A tyrosine on a surface loop is the landmark of this site on the target, a transglycosylase SLT domain-containing protein. The same face presents a phenylalanine, a histidine, acidic loop residues and a helix bearing an arginine. The binder is a helical miniprotein of 77 residues.

Target sequence: MGLLGNNRVDRIEEAMKHFKITRTQLDALESYIARKYWVGKAVVNRLVETVLLAGRELDVNPVLILAVMSVESRFNPYAESGAGAQGLMQVMTRVHTDKFEALGQEDDAAFHPQHNVKVGAQILADCIRRRGSVTNGLKCYVGATGPNDGGYSTKVLAEQRRMALAAKIALPR

Starting binder sequence: MSLKERLEKAKKNYKRILRMGIEDLEEFAWAVQALLQVMGITTKKDVKKFYEEIEEEGIAEVTLEELLDIFENGNFQ

Here is the predicted structure of the unmutated complex.
């Protein structure tokens, strides 16, 4: 049996099948993001593909990753906070240098969209695993020390729902 | 934000892209296209102004035609 599963196109298609997202749904999701956040369709398409691959590898829902990204940076790969959070998922780069070094990048690696998404999704996955739920994982992601996260998890989950409704994607409960 | 301010921020982040050492041309084109969009450099005229700035600093690394292809299509032609 010849296997083509290692090329990018095949991996994206496998991820879509795993998450039960059709091409029509993916196009609707991409159109929603492009319109709402005023980002070009080609940039959105490749970003969503990167998120699909990261979500598949880490077993995290890709719509959740996109919702985090929307709240953190509004899809600006070059976003930078005064506290040192950087890129699409606003990763605290000085805290996670080991993860970026594992990808073969040192300086400015957090502004590389693919690397930022992989590291950010890894942190999110670790948070969800440690805290036992998506909501508590989001509190972990934002660095909340108690149950009050300033509305962060509520905001992320609301946007995830809006994305899913726009694309007619079923979300796991 | 003025065009001048947007071009300055775009140039700063373009230097970051160069320091990343991206060897895959498709990934490089993607990073540059995203940069132009998020910095609001969204007309051919403004892209040409951006090119003039990076060329004057000696950091262009692409031709004007390649930059316009990235802007319009997201790839090199």
């Amino acid at each position: 049996m010849g296997l083509l599963g290692n090329n990018r196109v095949d991996r994206i298609e496998e991820a879509m099948k795993h998450f039960k997202i059709t091409r029509t749904q993916l196009d609707a999701l991409e159109s929603y993001i492009a319109r709402k956040y005023w980002v070009g369709k080609a940039v959105v398409n490749r970003l969503v593909e990167t998120v699909l691959l990261a979500g598949r590898e880490l077993d995290v829902n890709p719509v959740l990753i996109l919702a985090v990204m929307s709240v953190e940076s509004r899809f600006n790969p070059y976003a930078e906070s005064g506290a040192g959070a950087q890129g699409l998922m606003q990763v605290m780069t000085r805290v996670h240098t080991d993860k970026f070094e594992a990808l073969g990048q040192e300086d400015d690696a957090a502004f590389h969209p693919q690397h930022n998404v992989k590291v950010g999704a890894q942190i999110l996955a670790d948070c969800i695993r440690r805290r036992g739920s998506v909501t508590n994982g989001l509190k972990c992601y934002v660095g909340a020390t108690g149950p009050n996260d300033g509305g962060y998890s509520t905001k992320v989950l609301a946007e995830q729902r809006r994305m899913a409704l726009a694309a007619k994607i079923a979300l796991p409960r | 934000m003025s065009l001048k301010e947007r071009l300055e921020k775009a140039k700063k982040n373009y230097k970051r892209i160069l320091r990343m050492g991206i060897e895959d041309l498709e990934e490089f084109a993607w990073a540059v296209q995203a940069l132009l969009q998020v910095m609001g450099i969204t007309t051919k005229k403004d892209v040409k102004k951006f090119y003039e700035e990076i060329e004057e600093e000696g950091i262009a690394e692409v031709t004007l035609e390649e930059l316009l292809d990235i802007f319009e299509n997201g790839n090199f032609q």

All structures and binding outcomes here are computational predictions, and none has been measured. Each mutant is built from the incumbent, the best design so far, and compared with it.

At the start, binder residues N13, I17, L35 and V38 gather around that target tyrosine, Y78. The binder's first helix also reaches target D108, F111 and H112, while its second lies against target V43, R46 and L47.

## Mutant 1: R16→L, E26→R

Predicted affinity falls sharply. In the incumbent, binder R16 forms salt bridges with target E80 and D108 and rests against F111, while binder E26 grazes target R46. Leucine cannot pair with the acids, and arginine at 26 would bring a positive charge near another. Either could hurt, but the mutant has no reliable pose in which to check. The starting design stays.

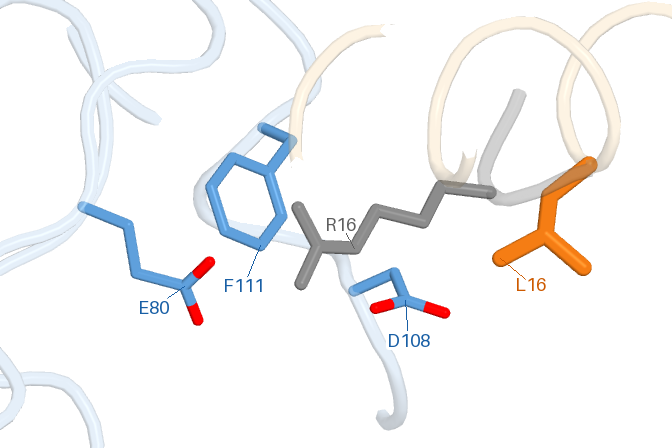
R16→L laid onto the incumbent's pose near target E80, D108 and F111, with the old side chain gray, the new one orange and target residues blue. In every panel, a dashed line is a polar contact in that particular model; the discussion ignores those that don't recur across predictions.

## Mutant 2: E27→Q, Q37→R

This pair is expected to reduce affinity greatly. Binder E27 hydrogen-bonds to target H112, and binder Q37 to the backbone of target G40. Glutamine removes the charge from the first contact, and arginine may be too long to preserve the second. The complex cannot be modelled with confidence, so both explanations remain guesses. Neither change is kept.

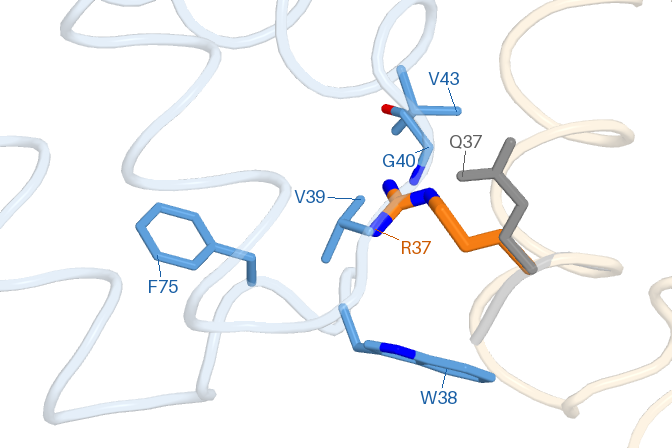
Q37→R laid onto the incumbent's pose, beside target W38, V39, G40, V43 and F75.

## Mutant 3: R19→K, Q33→D

Predicted affinity is essentially unchanged. Lysine at binder position 19 only brushes target D108, where arginine makes a salt bridge, and aspartate at 33 sits against target V43 as glutamine does. The salt bridge from R19 seems dispensable, perhaps because binder R16 already pairs with the same acid. With nothing gained, the incumbent stands.

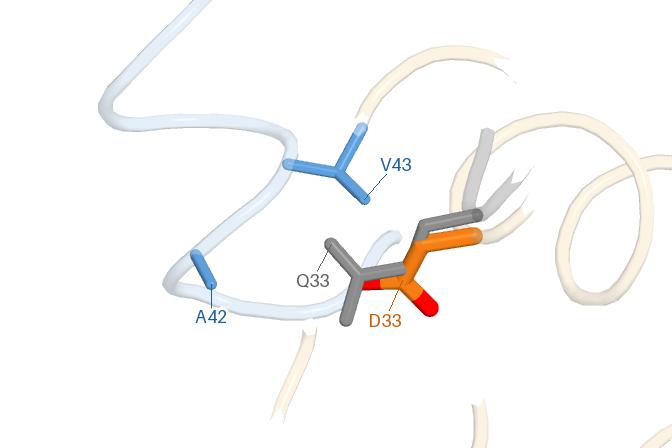
Q33→D beside target A42 and V43.

## Mutant 4: R16→V, A31→F

The modelled interface deteriorates, and the mutant's pose is uncertain. Valine gives up the charge that binder R16 offers target E80 and D108, and its branched side chain is less suited to a helix. Phenylalanine adds a large ring where binder A31 lies close enough to target Y78 for a backbone hydrogen bond. Lost charge and crowding are both plausible causes, and both changes are dropped.

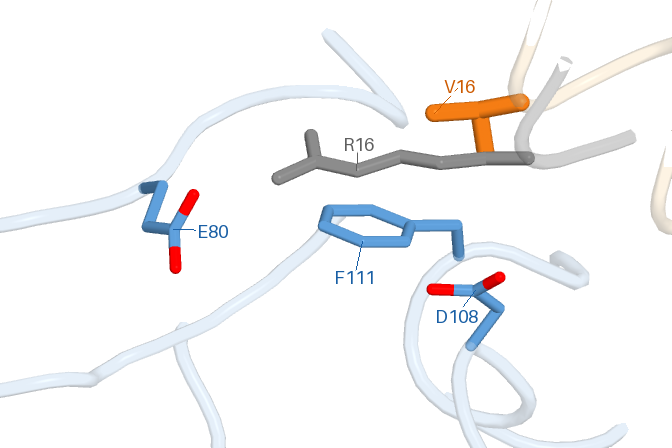
R16→V with target E80, D108 and F111.

## Mutant 5: N13→W, E27→D

Predicted affinity rises substantially. Binder N13 touches only target Y78, whereas tryptophan spans Y78 and F111, its broad ring well suited to two aromatic neighbours. At binder position 27, the shorter acid trades the hydrogen bond to target H112 for a salt bridge with R46 and a hydrogen bond to Q114.

Other contacts shift too. Binder D24 now pairs with target R46, binder W30 reaches target T50, and binder A34 moves from target V43 to P77. Binder R16 lets go of target E80 and F111 but keeps D108. The gain cannot be divided between the two changes, and both pass into the new incumbent.

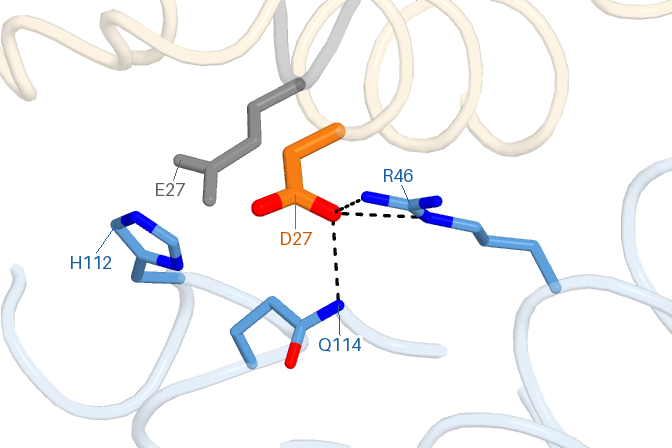
E27→D among target R46, H112 and Q114.

## Mutant 6: W13→L, V38→S

These changes are expected to hurt badly. Leucine offers less surface than binder W13 lays across target Y78 and F111, and serine puts a small polar group where binder V38 meets target N76. Thinner nonpolar packing at both spots is a reasonable explanation, although no dependable pose emerges to support it. The incumbent is retained.

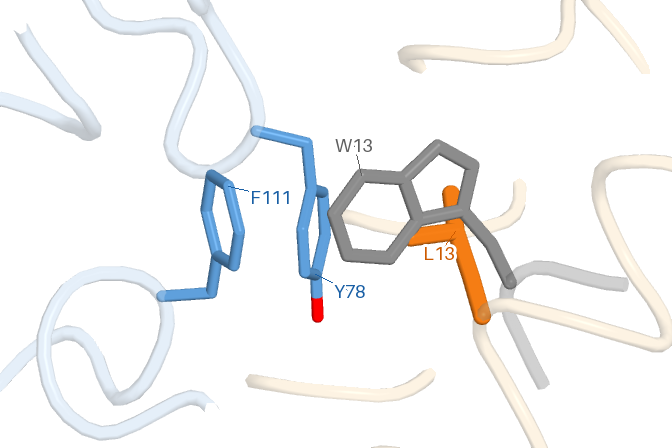
W13→L next to target Y78 and F111.

## Mutant 7: M20→F, A34→L

The modelled interface deteriorates markedly. Phenylalanine at binder position 20 touches the same target residues as methionine, D108, F111 and H112. Leucine at 34 keeps target P77 and adds V43 and P113. Meanwhile, target R46 loses its salt bridge with binder D24 and its packing against binder E26. The added bulk may shift the binder, but the contacts do not clearly explain so large a loss. The mutant is set aside.

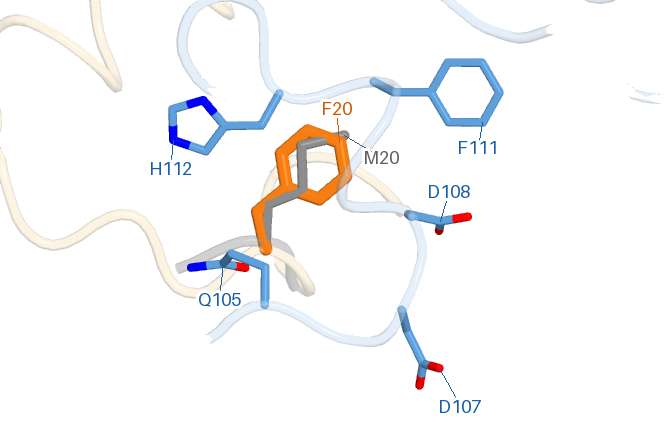
M20→F against target Q105, D107, D108, F111 and H112.

## Mutant 8: M20→N, D24→N

Predicted affinity drops steeply, and the binder's placement becomes unreliable. Asparagine is shorter and more polar than binder M20, so it probably covers target F111 and H112 poorly. At binder position 24, it removes the charge that pairs with target R46. Two separate parts of the interface are altered at once, and neither can be singled out. The incumbent holds.

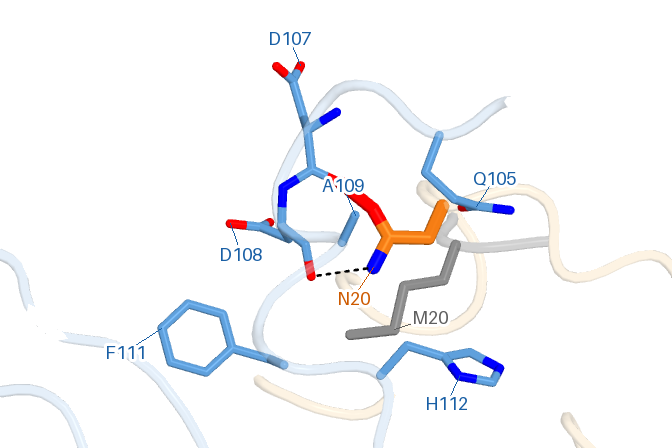
M20→N near target Q105, D107, D108, A109, F111 and H112.

## Mutant 9: R16→K, D24→V

A large reduction in affinity is expected. Lysine at binder position 16 still touches target D108 but no longer forms the salt bridge. Valine at 24 loses the pairing with target R46 and finds no stable contact in its place. Keeping a positive charge does not preserve the interaction here, possibly because lysine lacks arginine's reach and forked head. Both changes are discarded.

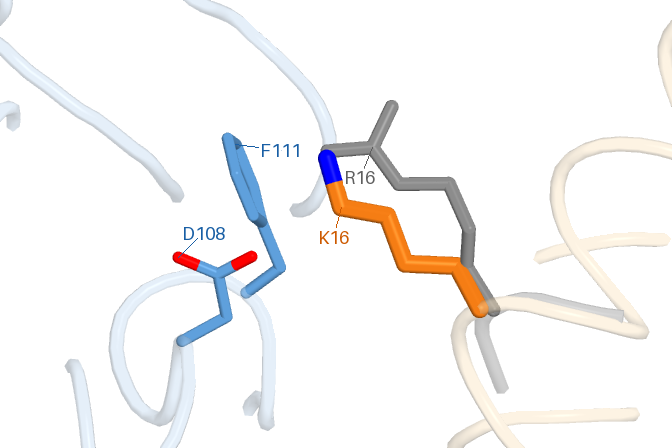
R16→K with target D108 and F111.

## Mutant 10: I17→K, E26→D

Predicted affinity falls a long way. In the incumbent, binder I17 leans on target Y78, and binder E26 both packs against target R46 and forms a salt bridge with it. Lysine brings charge into a nonpolar contact, while aspartate may be too short to reach the arginine. Without a trustworthy pose, these are only inferences. The incumbent remains.

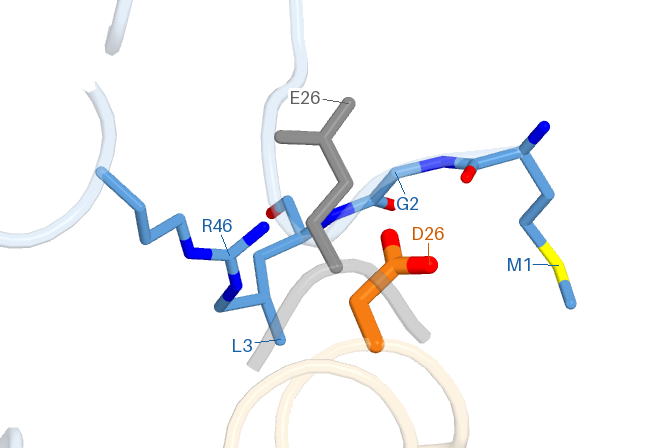
E26→D with target M1, G2, L3 and R46.

## Mutant 11: W13→L, E55→D

The modelled interface becomes much poorer. Leucine at binder position 13 keeps target Y78 but misses F111, which binder R16 now touches instead. Binder L35 also slips off target Y78, and binder E26 stops packing on target R46. Position 55, on the binder's third helix, has no lasting target contact with either acid. That makes the lost tryptophan the likelier cause, though an indirect effect of E55→D is possible. Neither change carries forward.

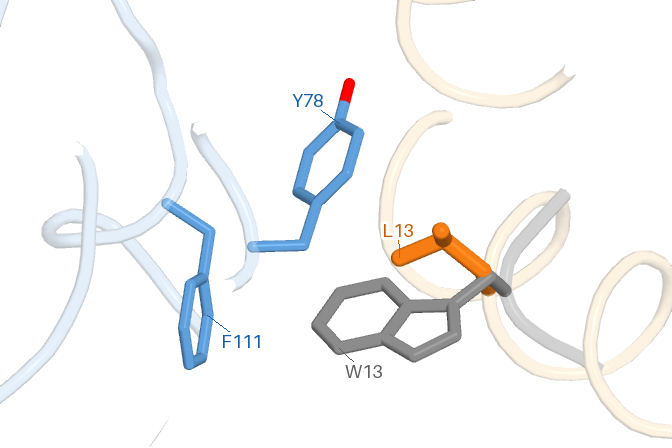
W13→L alongside target Y78 and F111.

## Mutant 12: A31→I, A34→Y

This pair is expected to enhance affinity. Isoleucine at binder position 31 packs against target P113, in place of the backbone hydrogen bond to Y78 seen with alanine. Tyrosine at 34 keeps target P77, adds V43 and hydrogen-bonds to the backbone of F75. Together they appear to fill nonpolar space that the alanines leave open.

Binder Q37 also gains target V43, and binder V38 gains target P77 and Y78. In exchange, binder I17 leaves target Y78, while target R46 loses the salt bridge from binder D24 and the packing from binder E26. Similar losses at R46 in mutant 7 therefore need not explain that result. This mutant becomes the incumbent, with both changes.

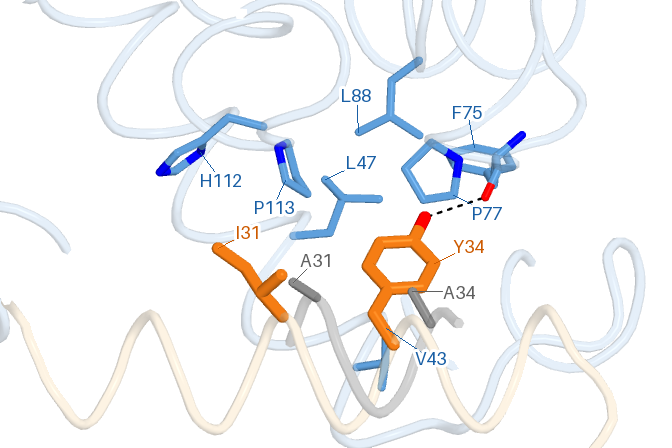
A34→Y and A31→I among target V43, L47, F75, P77, L88, H112 and P113.

## Mutant 13: D27→E, I31→S

Predicted affinity declines heavily. Glutamate at binder position 27 hydrogen-bonds to target H112 and Q114 but misses the salt bridge that aspartate makes with R46. Serine at 31 restores the backbone hydrogen bond to target Y78 and gives up P113. Binder V38 and M39 both come away from target Y78. The added hydrogen bonds seem poor compensation for the lost charge pairing and packing, and the incumbent stays.

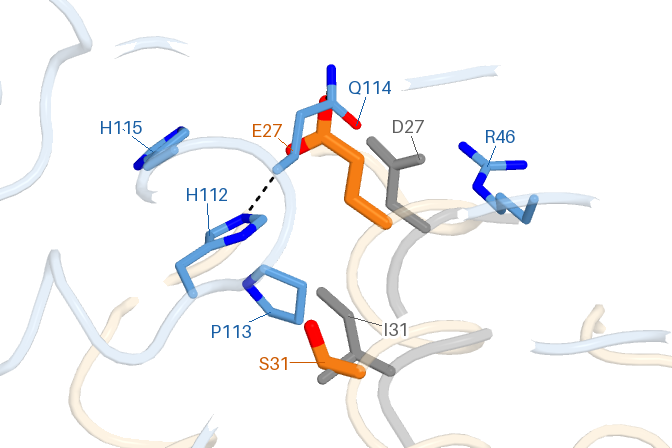
D27→E and I31→S near target R46, H112, P113, Q114 and H115.

## Mutant 14: M20→L, M39→I

The changes are expected to hurt. Leucine at binder position 20 retains target D108 and H112 and gains a backbone hydrogen bond to Q105, but loses F111. Isoleucine at binder position 39 no longer holds target Y78, and neighbouring V38 loses target P77 and Y78. Branched side chains may lack the reach that methionine has at these spots. Both methionines are retained.

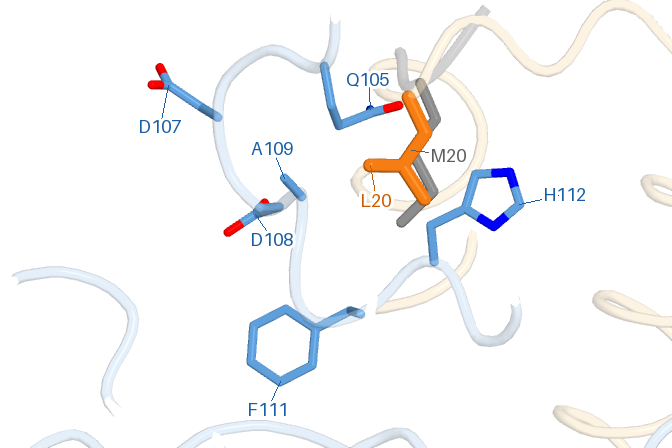
M20→L beside target Q105, D107, D108, A109, F111 and H112.

## Mutant 15: M20→H, W30→S

Predicted affinity falls dramatically, with no convincing pose. Binder W30 lies against target V43, R46, L47, P113 and Q114 and hydrogen-bonds to the V43 backbone, a surface serine is far too small to cover. Histidine also puts a polar ring where flexible binder M20 meets target D108, F111 and H112. Removing the tryptophan is an obvious suspect, but its effect is not isolated. The incumbent is unchanged.

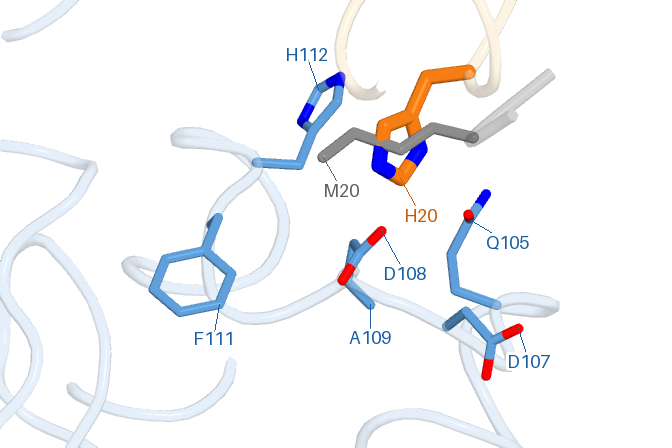
M20→H with target Q105, D107, D108, A109, F111 and H112.

## Mutant 16: W13→F, E26→Q

The modelled interface worsens. Phenylalanine at binder position 13 still touches target Y78 and F111, though with a smaller ring. Glutamine at 26 replaces the salt bridge to target R46 with a backbone hydrogen bond. Elsewhere, binder R16 gains target F111, binder R19 pairs with target D108, and binder I31 makes a backbone hydrogen bond to target Y78. These additions apparently fail to offset the reduced ring area, the lost charge, or both. The mutant is not kept.

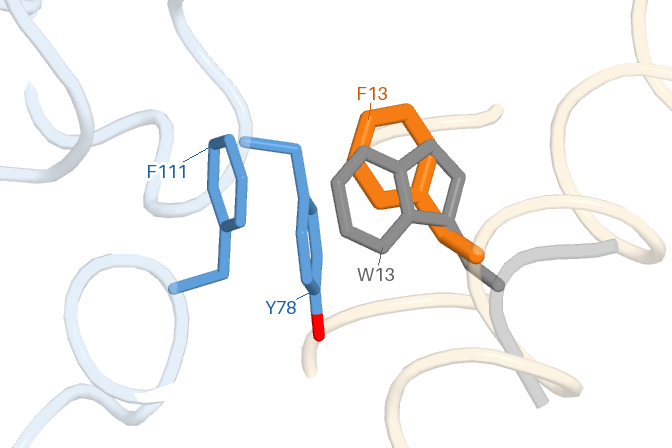
W13→F by target Y78 and F111.

## Mutant 17: R19→E, M20→I

Affinity is expected to drop considerably. Binder R19 has no persistent target contact in the incumbent, but glutamate there puts a negative charge close to target D108. Isoleucine at 20 keeps only target D108, losing F111 and H112. Repulsion and reduced packing probably outweigh a new contact between binder Y34 and target V39. The incumbent keeps its place.

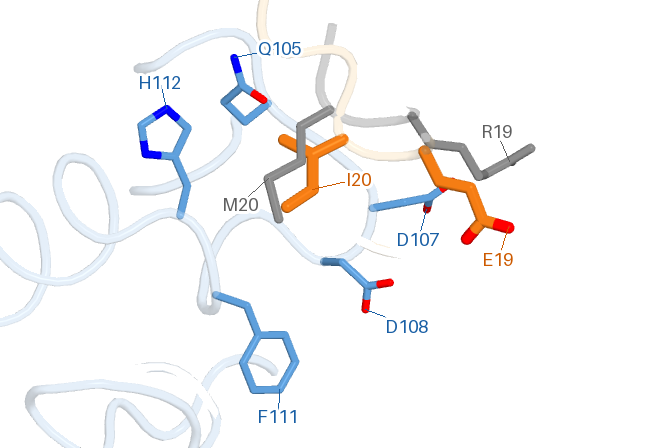
M20→I and R19→E near target Q105, D107, D108, F111 and H112.

## Mutant 18: E26→V, Y34→F

Predicted affinity suffers a large fall. Valine at binder position 26 touches target R46 but cannot form a salt bridge. Phenylalanine at 34 preserves packing on target V43 and P77 but lacks the hydroxyl that bonds to the F75 backbone. Since both positions stay in contact, the missing polar interactions are the likely cause, in unknown proportions. Neither change is adopted.

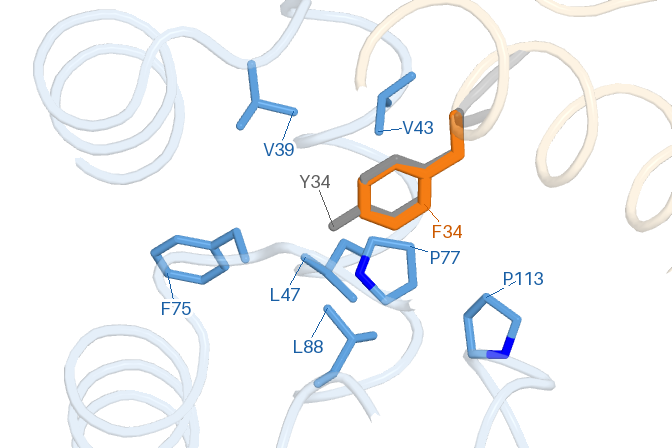
Y34→F among target V39, V43, L47, F75, P77, L88 and P113.

## The final design

The best design is mutant 12, which carries N13→W, E27→D, A31→I and A34→Y. Its interface is modelled with confidence, and its predicted affinity is far above that of the starting binder.

Final binder sequence: MSLKERLEKAKKWYKRILRMGIEDLEDFAWIVQYLLQVMGITTKKDVKKFYEEIEEEGIAEVTLEELLDIFENGNFQ

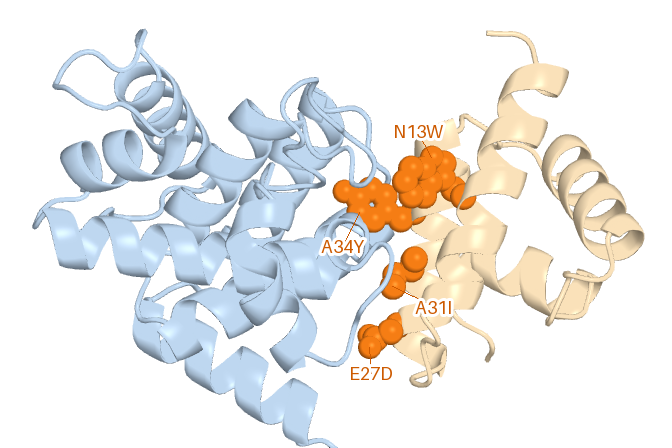
The whole final complex, with the target pale blue, the binder pale orange and side chains that differ from the start shown as orange spheres.

## What this target wants

Every mutant changes two residues, so these preferences are inferred from pairs. The predictions favor broad nonpolar coverage: binder W13 across target Y78 and F111, binder W30 over the V43–L47 stretch and P113 of the target, and binder I31 against target P113. At binder position 34 they favor tyrosine, which combines packing on target V43 and P77 with a hydrogen bond to the F75 backbone. Flexible binder M20 suits target F111 and H112, and no mutant replacing it fares as well. Binder L35, V38 and M39 complete the cover around target Y78.

The favored charges are precise in length as well as sign: binder R16 for target D108, and binder E26 and D27 for target R46, with D27 also bonding to target Q114. Binder positions 19 and 33 appear more tolerant, accepting lysine and aspartate together.

The predictions argue against shrinking either tryptophan, making the nonpolar contacts polar, removing the hydroxyl of binder Y34, or neutralizing the acids that face target R46. They also disfavor placing an acid near target D108 or a base near target R46, and even substitutions that keep the charge can cost a salt bridge.